Interviewer: A phenylalanine on a helix, next to a strand rich in valines, marks this site on a nucleotidyltransferase from Rathayibacter iranicus. The binder is a nanobody, numbered sequentially along its chain rather than by an antibody scheme.

The target is: MLDRLLRAARLRPSIALEYLADDIRRLAHDHGLTDVRVFGSSARGTDDERSDVDLLVVAEPAVDFLRLAAFRARAEEILGFPVDVVVDVDGNDTVSGIRREAIPL

The starting binder is: EVQLVESGGGLVRAGGSLRLSCAASLRTSSSSNYAMGWFRQDPGKEREFVAAILMREGITSYPDSVKGRFTISKDNARNAVYLQMNNLKPEDTAVYYCAVLGGVSPRGPPGYYWGQGTQVTVSS

The predicted pose of the binder on its target:
Amino acid sequence: MLDRLLRAARLRPSIALEYLADDIRRLAHDHGLTDVRVFGSSARGTDDERSDVDLLVVAEPAVDFLRLAAFRARAEEILGFPVDVVVDVDGNDTVSGIRREAIPL
Amino acid sequence: EVQLVESGGGLVRAGGSLRLSCAASLRTSSSSNYAMGWFRQDPGKEREFVAAILMREGITSYPDSVKGRFTISKDNARNAVYLQMNNLKPEDTAVYYCAVLGGVSPRGPPGYYWGQGTQVTVSS
């Protein structure tokens, strides 16, 4: 049963996220990451089987680049799509457009 | 393959300053991300993290031992980072290695890459 759900979730990232959101939030927490949000094509509903999963996260108390890379790699294994992770920092204008677009996982 | 070229090391008295530079030879797309940073190593010890920056977001990280004294900055056009080291202490004496820390983006560098190192010596 789980295998069939996981195969169906591989149709596109937004389906995978719908079924695996709790697993991704738990994984993020284990890596010092919180406030996981989705942006890009998955958030807009325009994703397809070739789309990335685009995640926006908060790192507390500070960014740990090894844990960030490990989270991305493991999230990619769970979801079955390439994963891009953007770190949100309050007041950072570089990510302000992403912050406005992003929706809760 | 990623190659790194460091410069700017040397001898300085305690309380002085140095600026290290490092450029990476890598191809990146506008959506690619990676971190660059600095590690240091005394003879007989393991490498110690000194500073890093996410090249897309500009977010920095420092250990307490250098916080407030060292500042990392970037130049994305050159794939380069700089380490401004102020109020140097004898315990900052080490070989400083530039690094590319990959694996943070699916289209960025996949692994970790190291320069040859530059010696920083702080005399008391």

How do they meet?

Designer: Every structure and binding effect here is computed, and none is measured. The binder's Ala35, Ala52, Leu54, Ser61 and Leu101 gather around that phenylalanine, the target's Phe65. The binder's CDR2 and CDR3 loops reach the strand from Val83 to Val87, and its Arg56 and Arg107 form salt bridges with the target's Asp84 and Asp52, respectively. This design is our first baseline.

Interviewer: Would S32R/P106A hurt the binder's grip?

Designer: Yes, predicted binding weakens. In CDR3, Pro106 rests against the target's Pro82, Val83 and Asp84, while alanine keeps only Pro82. Binder Arg107 loses its salt bridge, and the new Arg32 in CDR1 finds no lasting partner.

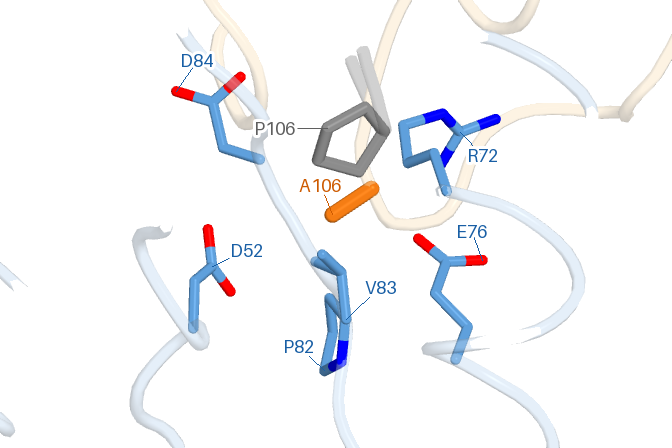
P106A near the target's Pro82, Val83 and Asp84, with the old side chain gray, the new one orange and target residues blue. Throughout, dashed lines are the polar contacts of just the one model drawn; the discussion ignores those that don't recur across predictions.

Interviewer: With R56G/S105F, would binding get stronger?

Designer: No, it is expected to weaken sharply, and the candidate has no reliable placement. Glycine cannot make Arg56's bridge to the target's Asp84, and phenylalanine adds bulk where CDR3's Ser105 only grazes the target. Either could be responsible.

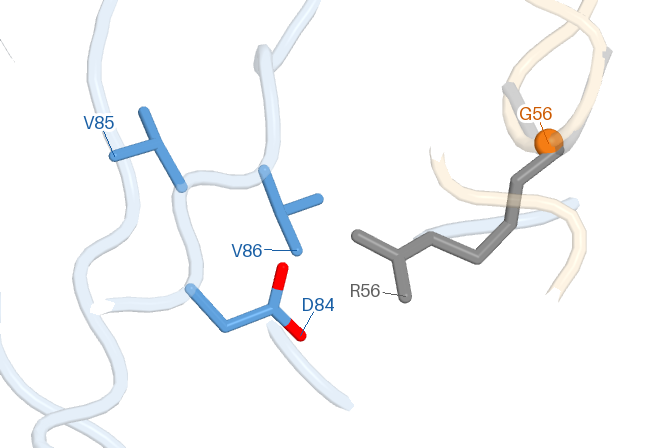
R56G laid onto the baseline pose, beside the target's Asp84, Val85 and Val86.

Interviewer: How would you characterise E57Q/P106A?

Designer: Impaired binding, as modelled. Like the glutamate it replaces, Gln57 in CDR2 hydrogen-bonds to the backbone of the target's Val87, but the bond to Asn92 goes. Ala106 trades some of proline's packing for a backbone bond to the target's Asp84, which loses its bridge to binder Arg56.

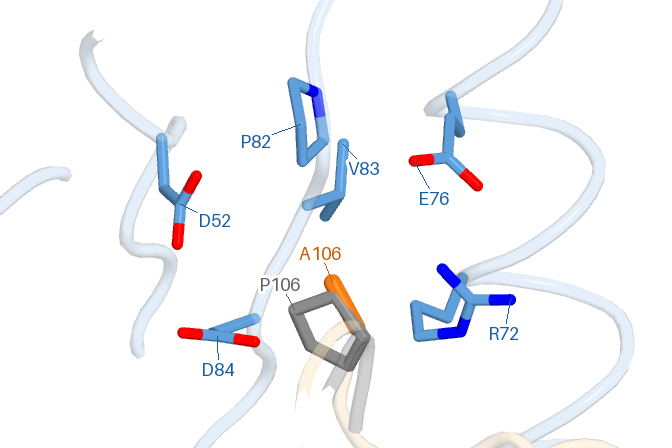
P106A beside the target's Pro82, Val83 and Asp84.

Interviewer: Would S32R/I59L outcompete the baseline?

Designer: No, it is predicted to lose. The binder shifts, so Arg32 pairs with the target's Glu76 but also nears the like-charged Arg72. In CDR2, Leu59 adds the target's Val63 to isoleucine's partners, Val87 and Val89. Binder Ser61 and Val104 lose contacts, which may outweigh those gains.

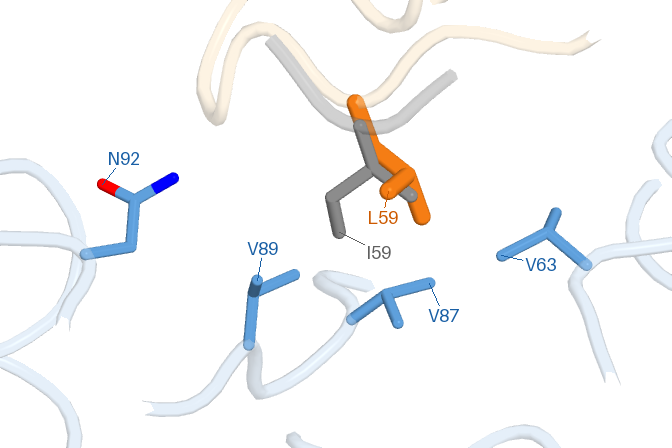
I59L among the target's Val63, Val87 and Val89.

Interviewer: Would E57D/Y112L hurt the grip?

Designer: No, predicted binding improves, and this becomes the baseline. The shorter Asp57 gives up glutamate's hydrogen bonds to the target's Val87 and Asn92. In CDR3, Leu112 drops tyrosine's contact with the target's Leu66, which binder Leu101 picks up. These changes are mostly losses and don't explain the gain.

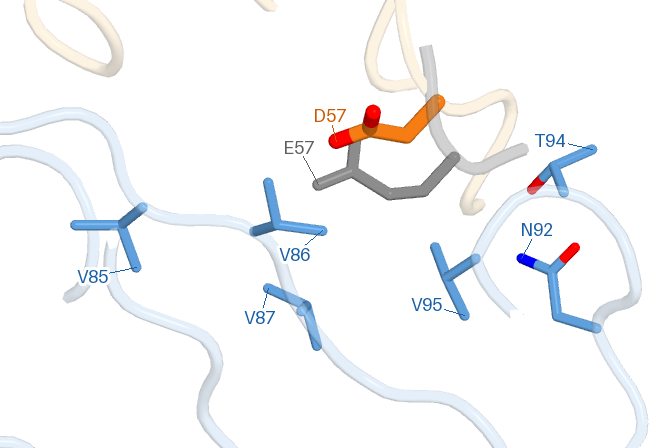
E57D near the target's Val87, Asn92 and Thr94.

Interviewer: Would R56G/R107L strengthen binding?

Designer: No, the prediction is far weaker, with no dependable binding position. Both arginines pair with target acids, Asp84 and Asp52, and neither glycine nor leucine can supply that charge.

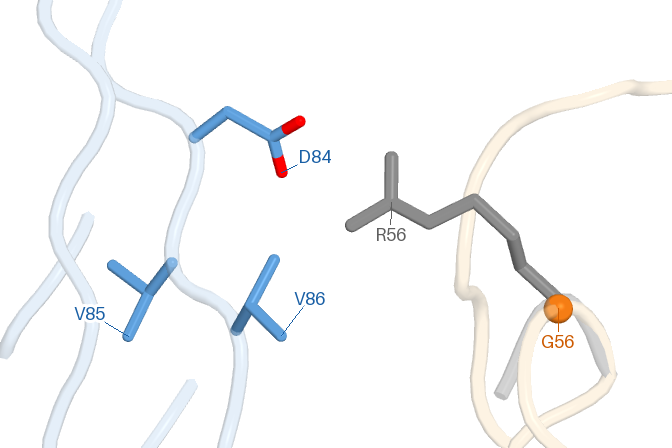
R56G overlaid on the baseline pose near the target's Asp84.

Interviewer: How does R56S/R107K come out?

Designer: Severely impaired in the prediction, again without a settled pose. Lysine keeps the positive charge at 107, but serine is short and neutral. The repeated losses suggest that this pose depends on Arg56 reaching the target's Asp84, though it is never swapped alone.

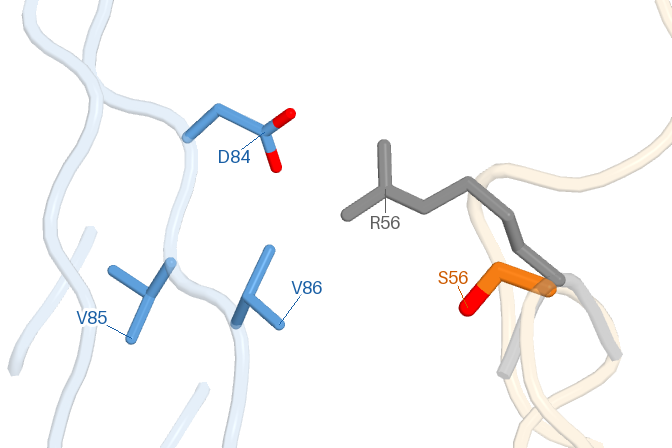
R56S overlaid on the baseline pose near the target's Asp84 and Val86.

Interviewer: Could L101P/V104L outcompete the baseline?

Designer: No, it is expected to lose badly, and its placement is uncertain. In the baseline's CDR3, Leu101 lies against the target's Phe65 and Leu66, and Val104 against Ala69. Proline may distort the loop, or the larger leucine may crowd the helix.

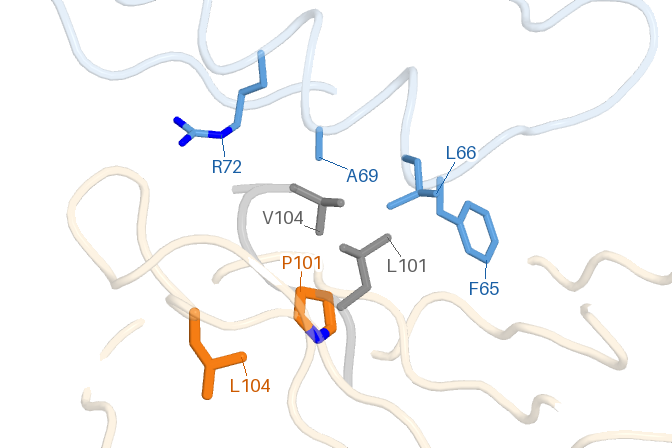
L101P/V104L laid onto the baseline pose, beside the target's Phe65, Leu66 and Ala69.

Interviewer: Would I59L/P106R cost the binder its grip?

Designer: Yes, predicted binding falls steeply, leaving no trustworthy pose. The change at 59, by the target's Val87 and Val89, is conservative. I suspect the other more, since a long, charged arginine replaces the compact ring lying against the target's Pro82, Val83 and Asp84.

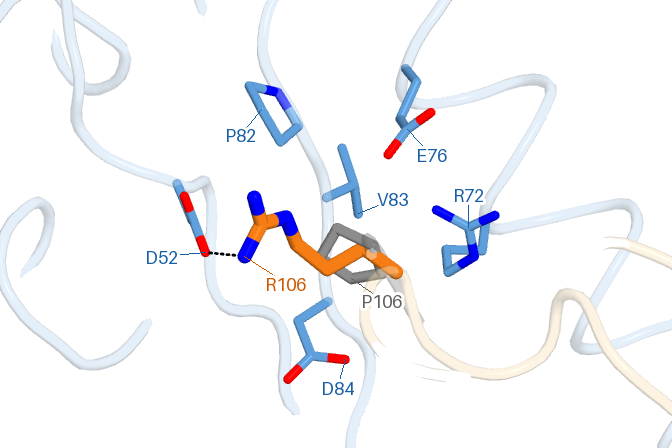
P106R with the target's Pro82, Val83 and Asp84.

Interviewer: With I59L/L101D/P106A, does binding get stronger?

Designer: No, it is modelled as much weaker, with no clear docking position. The swaps alter three nonpolar residues together, including putting a charge where leucine meets the target's Phe65 and Leu66. I can't assign the loss to any one.

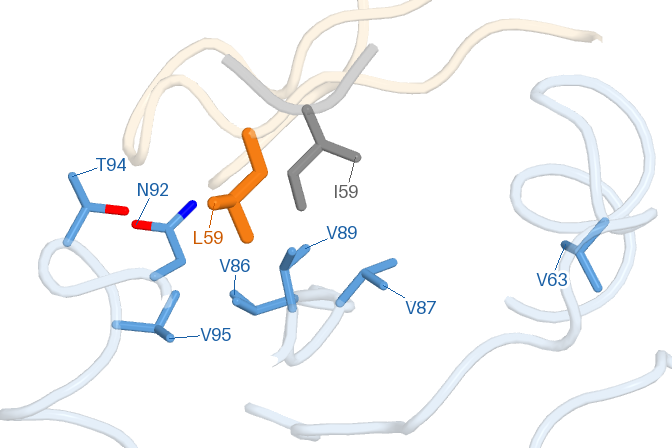
I59L near the target's Val87 and Val89.

Interviewer: How would you characterise D57Q/L101D/P106A?

Designer: Improved binding is predicted, so all three swaps enter the baseline. The binder shifts its position. Where Asp57 hardly reaches the target, Gln57 lies along Val86, Val87, Asn92 and Thr94, hydrogen-bonding to Asn92 and the Val87 backbone. Asp101 exchanges leucine's nonpolar partners for the target's Ala69 and a salt bridge with Arg72. Ala106 lets go, while binder Asn33 bonds to the strand at Asp84 and Val85.

The previous candidate also carries L101D/P106A, so their value evidently depends on what sits at 57 and 59.

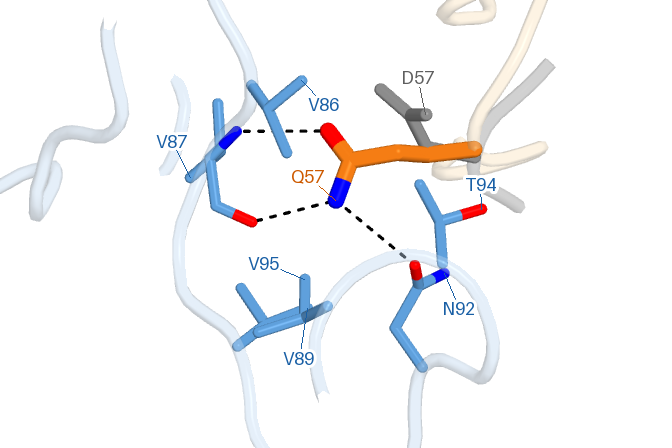
D57Q beside the target's Val86, Val87, Asn92 and Thr94.

Interviewer: Would S32A/R56D/G103I outcompete this baseline?

Designer: No, it should lose heavily, as the prediction finds no convincing pose. Binder Arg56 now rests on the target's Thr94, and aspartate shortens it and reverses its charge. Ser32 only skims the target's Asp84. Isoleucine at 103 adds bulk near the target's Arg72 and removes glycine's flexibility, which CDR3 may need.

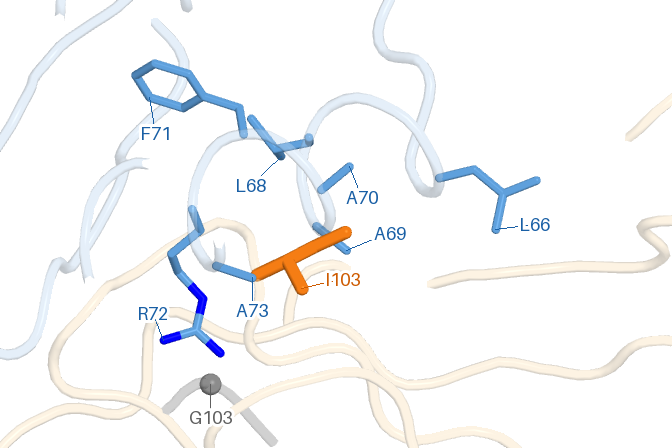
G103I laid onto the baseline pose, near the target's Ala69 and Arg72.

Interviewer: Would Q57D/D101L/L112Y hurt the grip?

Designer: Yes, greatly, by the prediction, and the pose becomes unreliable. These reversions remove Gln57's hydrogen bonds and Asp101's bridge to the target's Arg72, and return a large ring near its Leu66. Losing those polar anchors together is a plausible cause.

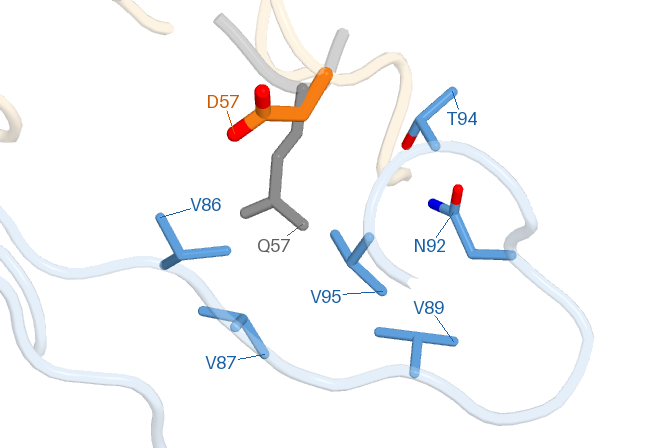
Q57D near the target's Val87, Asn92 and Thr94.

Interviewer: Would L54V/P110V/G111R make binding stronger?

Designer: No, it is expected to weaken. In CDR2, Leu54 presses against the target's Phe65 and Leu68, and the shorter valine largely loses that fit. In CDR3, Val110 gives up proline's contact with the target's Ala73. Arg111 gains a salt bridge with the target's Glu77, apparently too little to compensate.

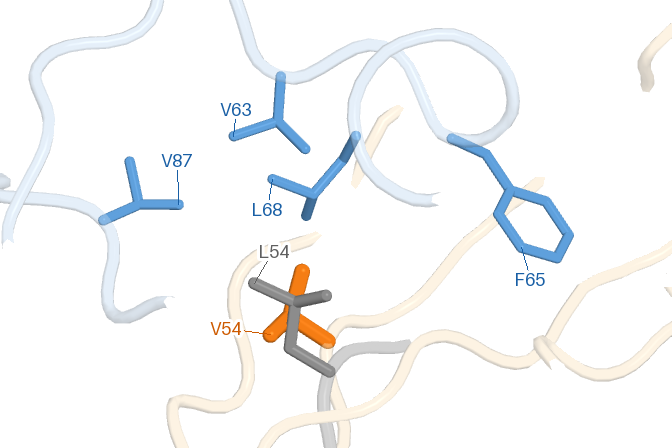
L54V beside the target's Val63, Phe65 and Leu68.

Interviewer: What is the outcome for A35Q/R56F?

Designer: Better predicted binding, and both swaps carry forward. In CDR1, Ala35 simply touches the target's Phe65. Glutamine keeps that contact, reaches Leu68 and hydrogen-bonds to the Phe65 backbone. Phe56 rests on the target's Thr94 as arginine does, so this pose seems not to require a charge there. Gln35 is the likelier source of the gain, but it isn't isolated.

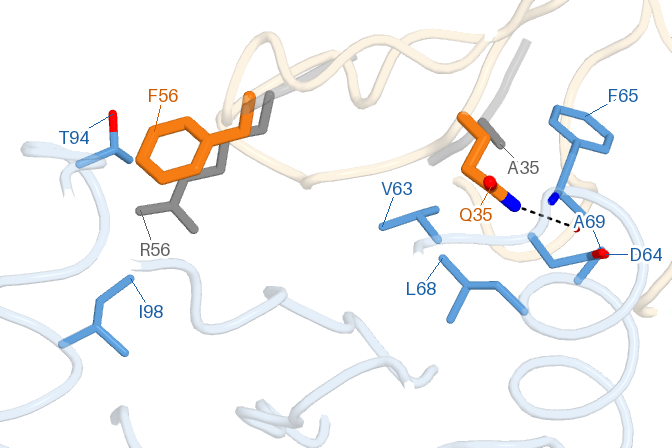
A35Q/R56F with the target's Phe65, Leu68 and Thr94.

Interviewer: Would F56Y/D101N/G103E outcompete the baseline?

Designer: No, it is predicted to fall behind. Tyr56 adds a hydrogen bond to the backbone of the target's Thr94, but neutral Asn101 loses the salt bridge with Arg72. Glu103 takes over that bridge while approaching the target's Asp52, so repulsion between the acids may contribute.

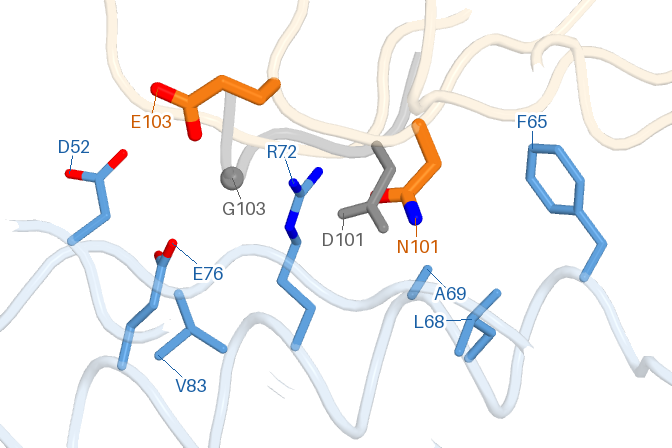
D101N/G103E near the target's Asp52, Ala69 and Arg72.

Interviewer: Would F56I/V100S hurt the grip?

Designer: No, predicted binding holds about steady, and the baseline stays. Ile56 loses the contact with the target's Thr94, while position 100 in CDR3 only brushes Phe65 with either side chain. Binder Ser32 gains a hydrogen bond to the target's Arg72, perhaps offsetting the loss.

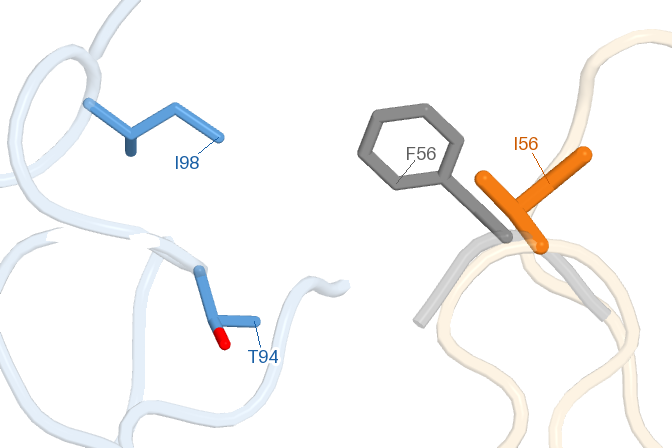
F56I near the target's Thr94 and Ile98.

Interviewer: If the binder carried S32R/F56R/I59L, would binding get stronger?

Designer: Yes, it is predicted to, and this becomes the baseline. Where serine hardly meets the target, Arg32 forms a salt bridge with Asp52, bonds to the Val83 backbone and lies against Asp84. Arg56 keeps the contact with the target's Thr94, and Leu59 covers Val87 as well as Val89. S32R/I59L loses on the starting design, so the pair's value seems to depend on the surrounding residues and pose.

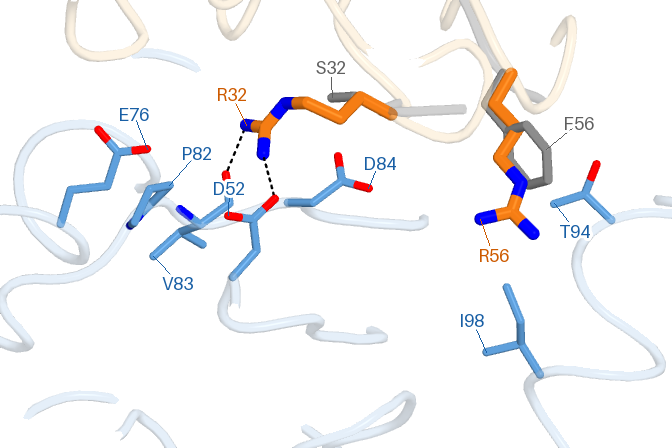
S32R/F56R with the target's Asp52, Val83, Asp84 and Thr94.

Interviewer: How would you characterise R32Y/R56S?

Designer: Impaired binding, as computed, so neither swap is kept. Tyr32 retains the contacts with the target's Val83 and Asp84 and bonds to Arg72, but cannot form the Asp52 salt bridge. Ser56 falls away from the target's Thr94, and neighbouring Gln57 loses its hold on Asn92 and Thr94.

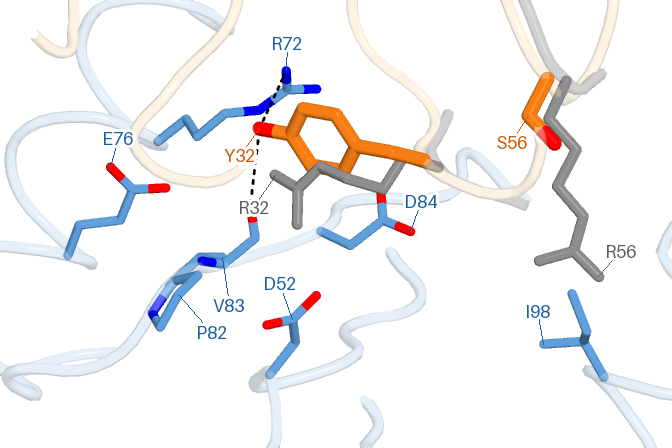
R32Y/R56S near the target's Asp52, Arg72, Val83 and Asp84.

Interviewer: Which design comes out best overall?

Designer: The one carrying S32R/A35Q/E57Q/I59L/L101D/P106A/Y112L relative to the start. Its predicted binding is far better, and its interface is modelled with confidence.

Its sequence is: EVQLVESGGGLVRAGGSLRLSCAASLRTSSSRNYQMGWFRQDPGKEREFVAAILMRQGLTSYPDSVKGRFTISKDNARNAVYLQMNNLKPEDTAVYYCAVDGGVSARGPPGLYWGQGTQVTVSS

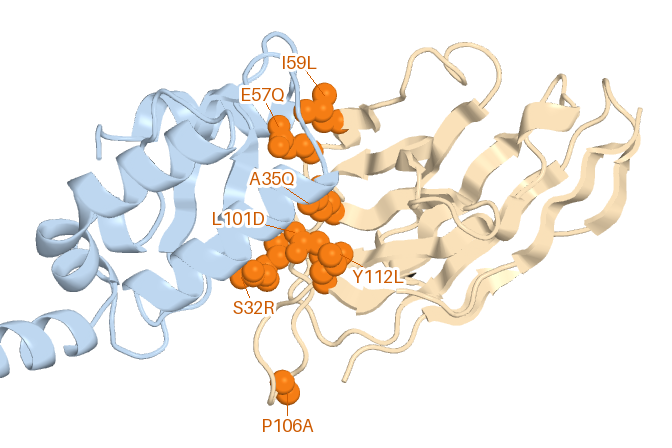
The final complex, target pale blue and binder pale orange, with side chains that differ from the start as orange spheres.

Interviewer: What does this target want from a binder?

Designer: The predictions favor a largely nonpolar cradle for the target's Phe65 and Leu66, formed by binder Phe39, Phe49, Ala99, Leu112 and Trp114, with Gln35 bonding to the helix backbone. Along the target's strand, they favor amides at binder positions 33 and 57 for hydrogen bonds, and leucines at 54 and 59 against the valines. They also favor matched charges, with binder Arg32 facing the target's Asp52 and binder Asp101 facing its Arg72.

They disfavor glycine, serine or aspartate at binder position 56, bulkier replacements for Gly103, proline at 101, arginine at 106 and a shorter side chain at 54. Every candidate combines swaps, so these preferences are inferences, and several appear to hold only once the binder sits in its later pose.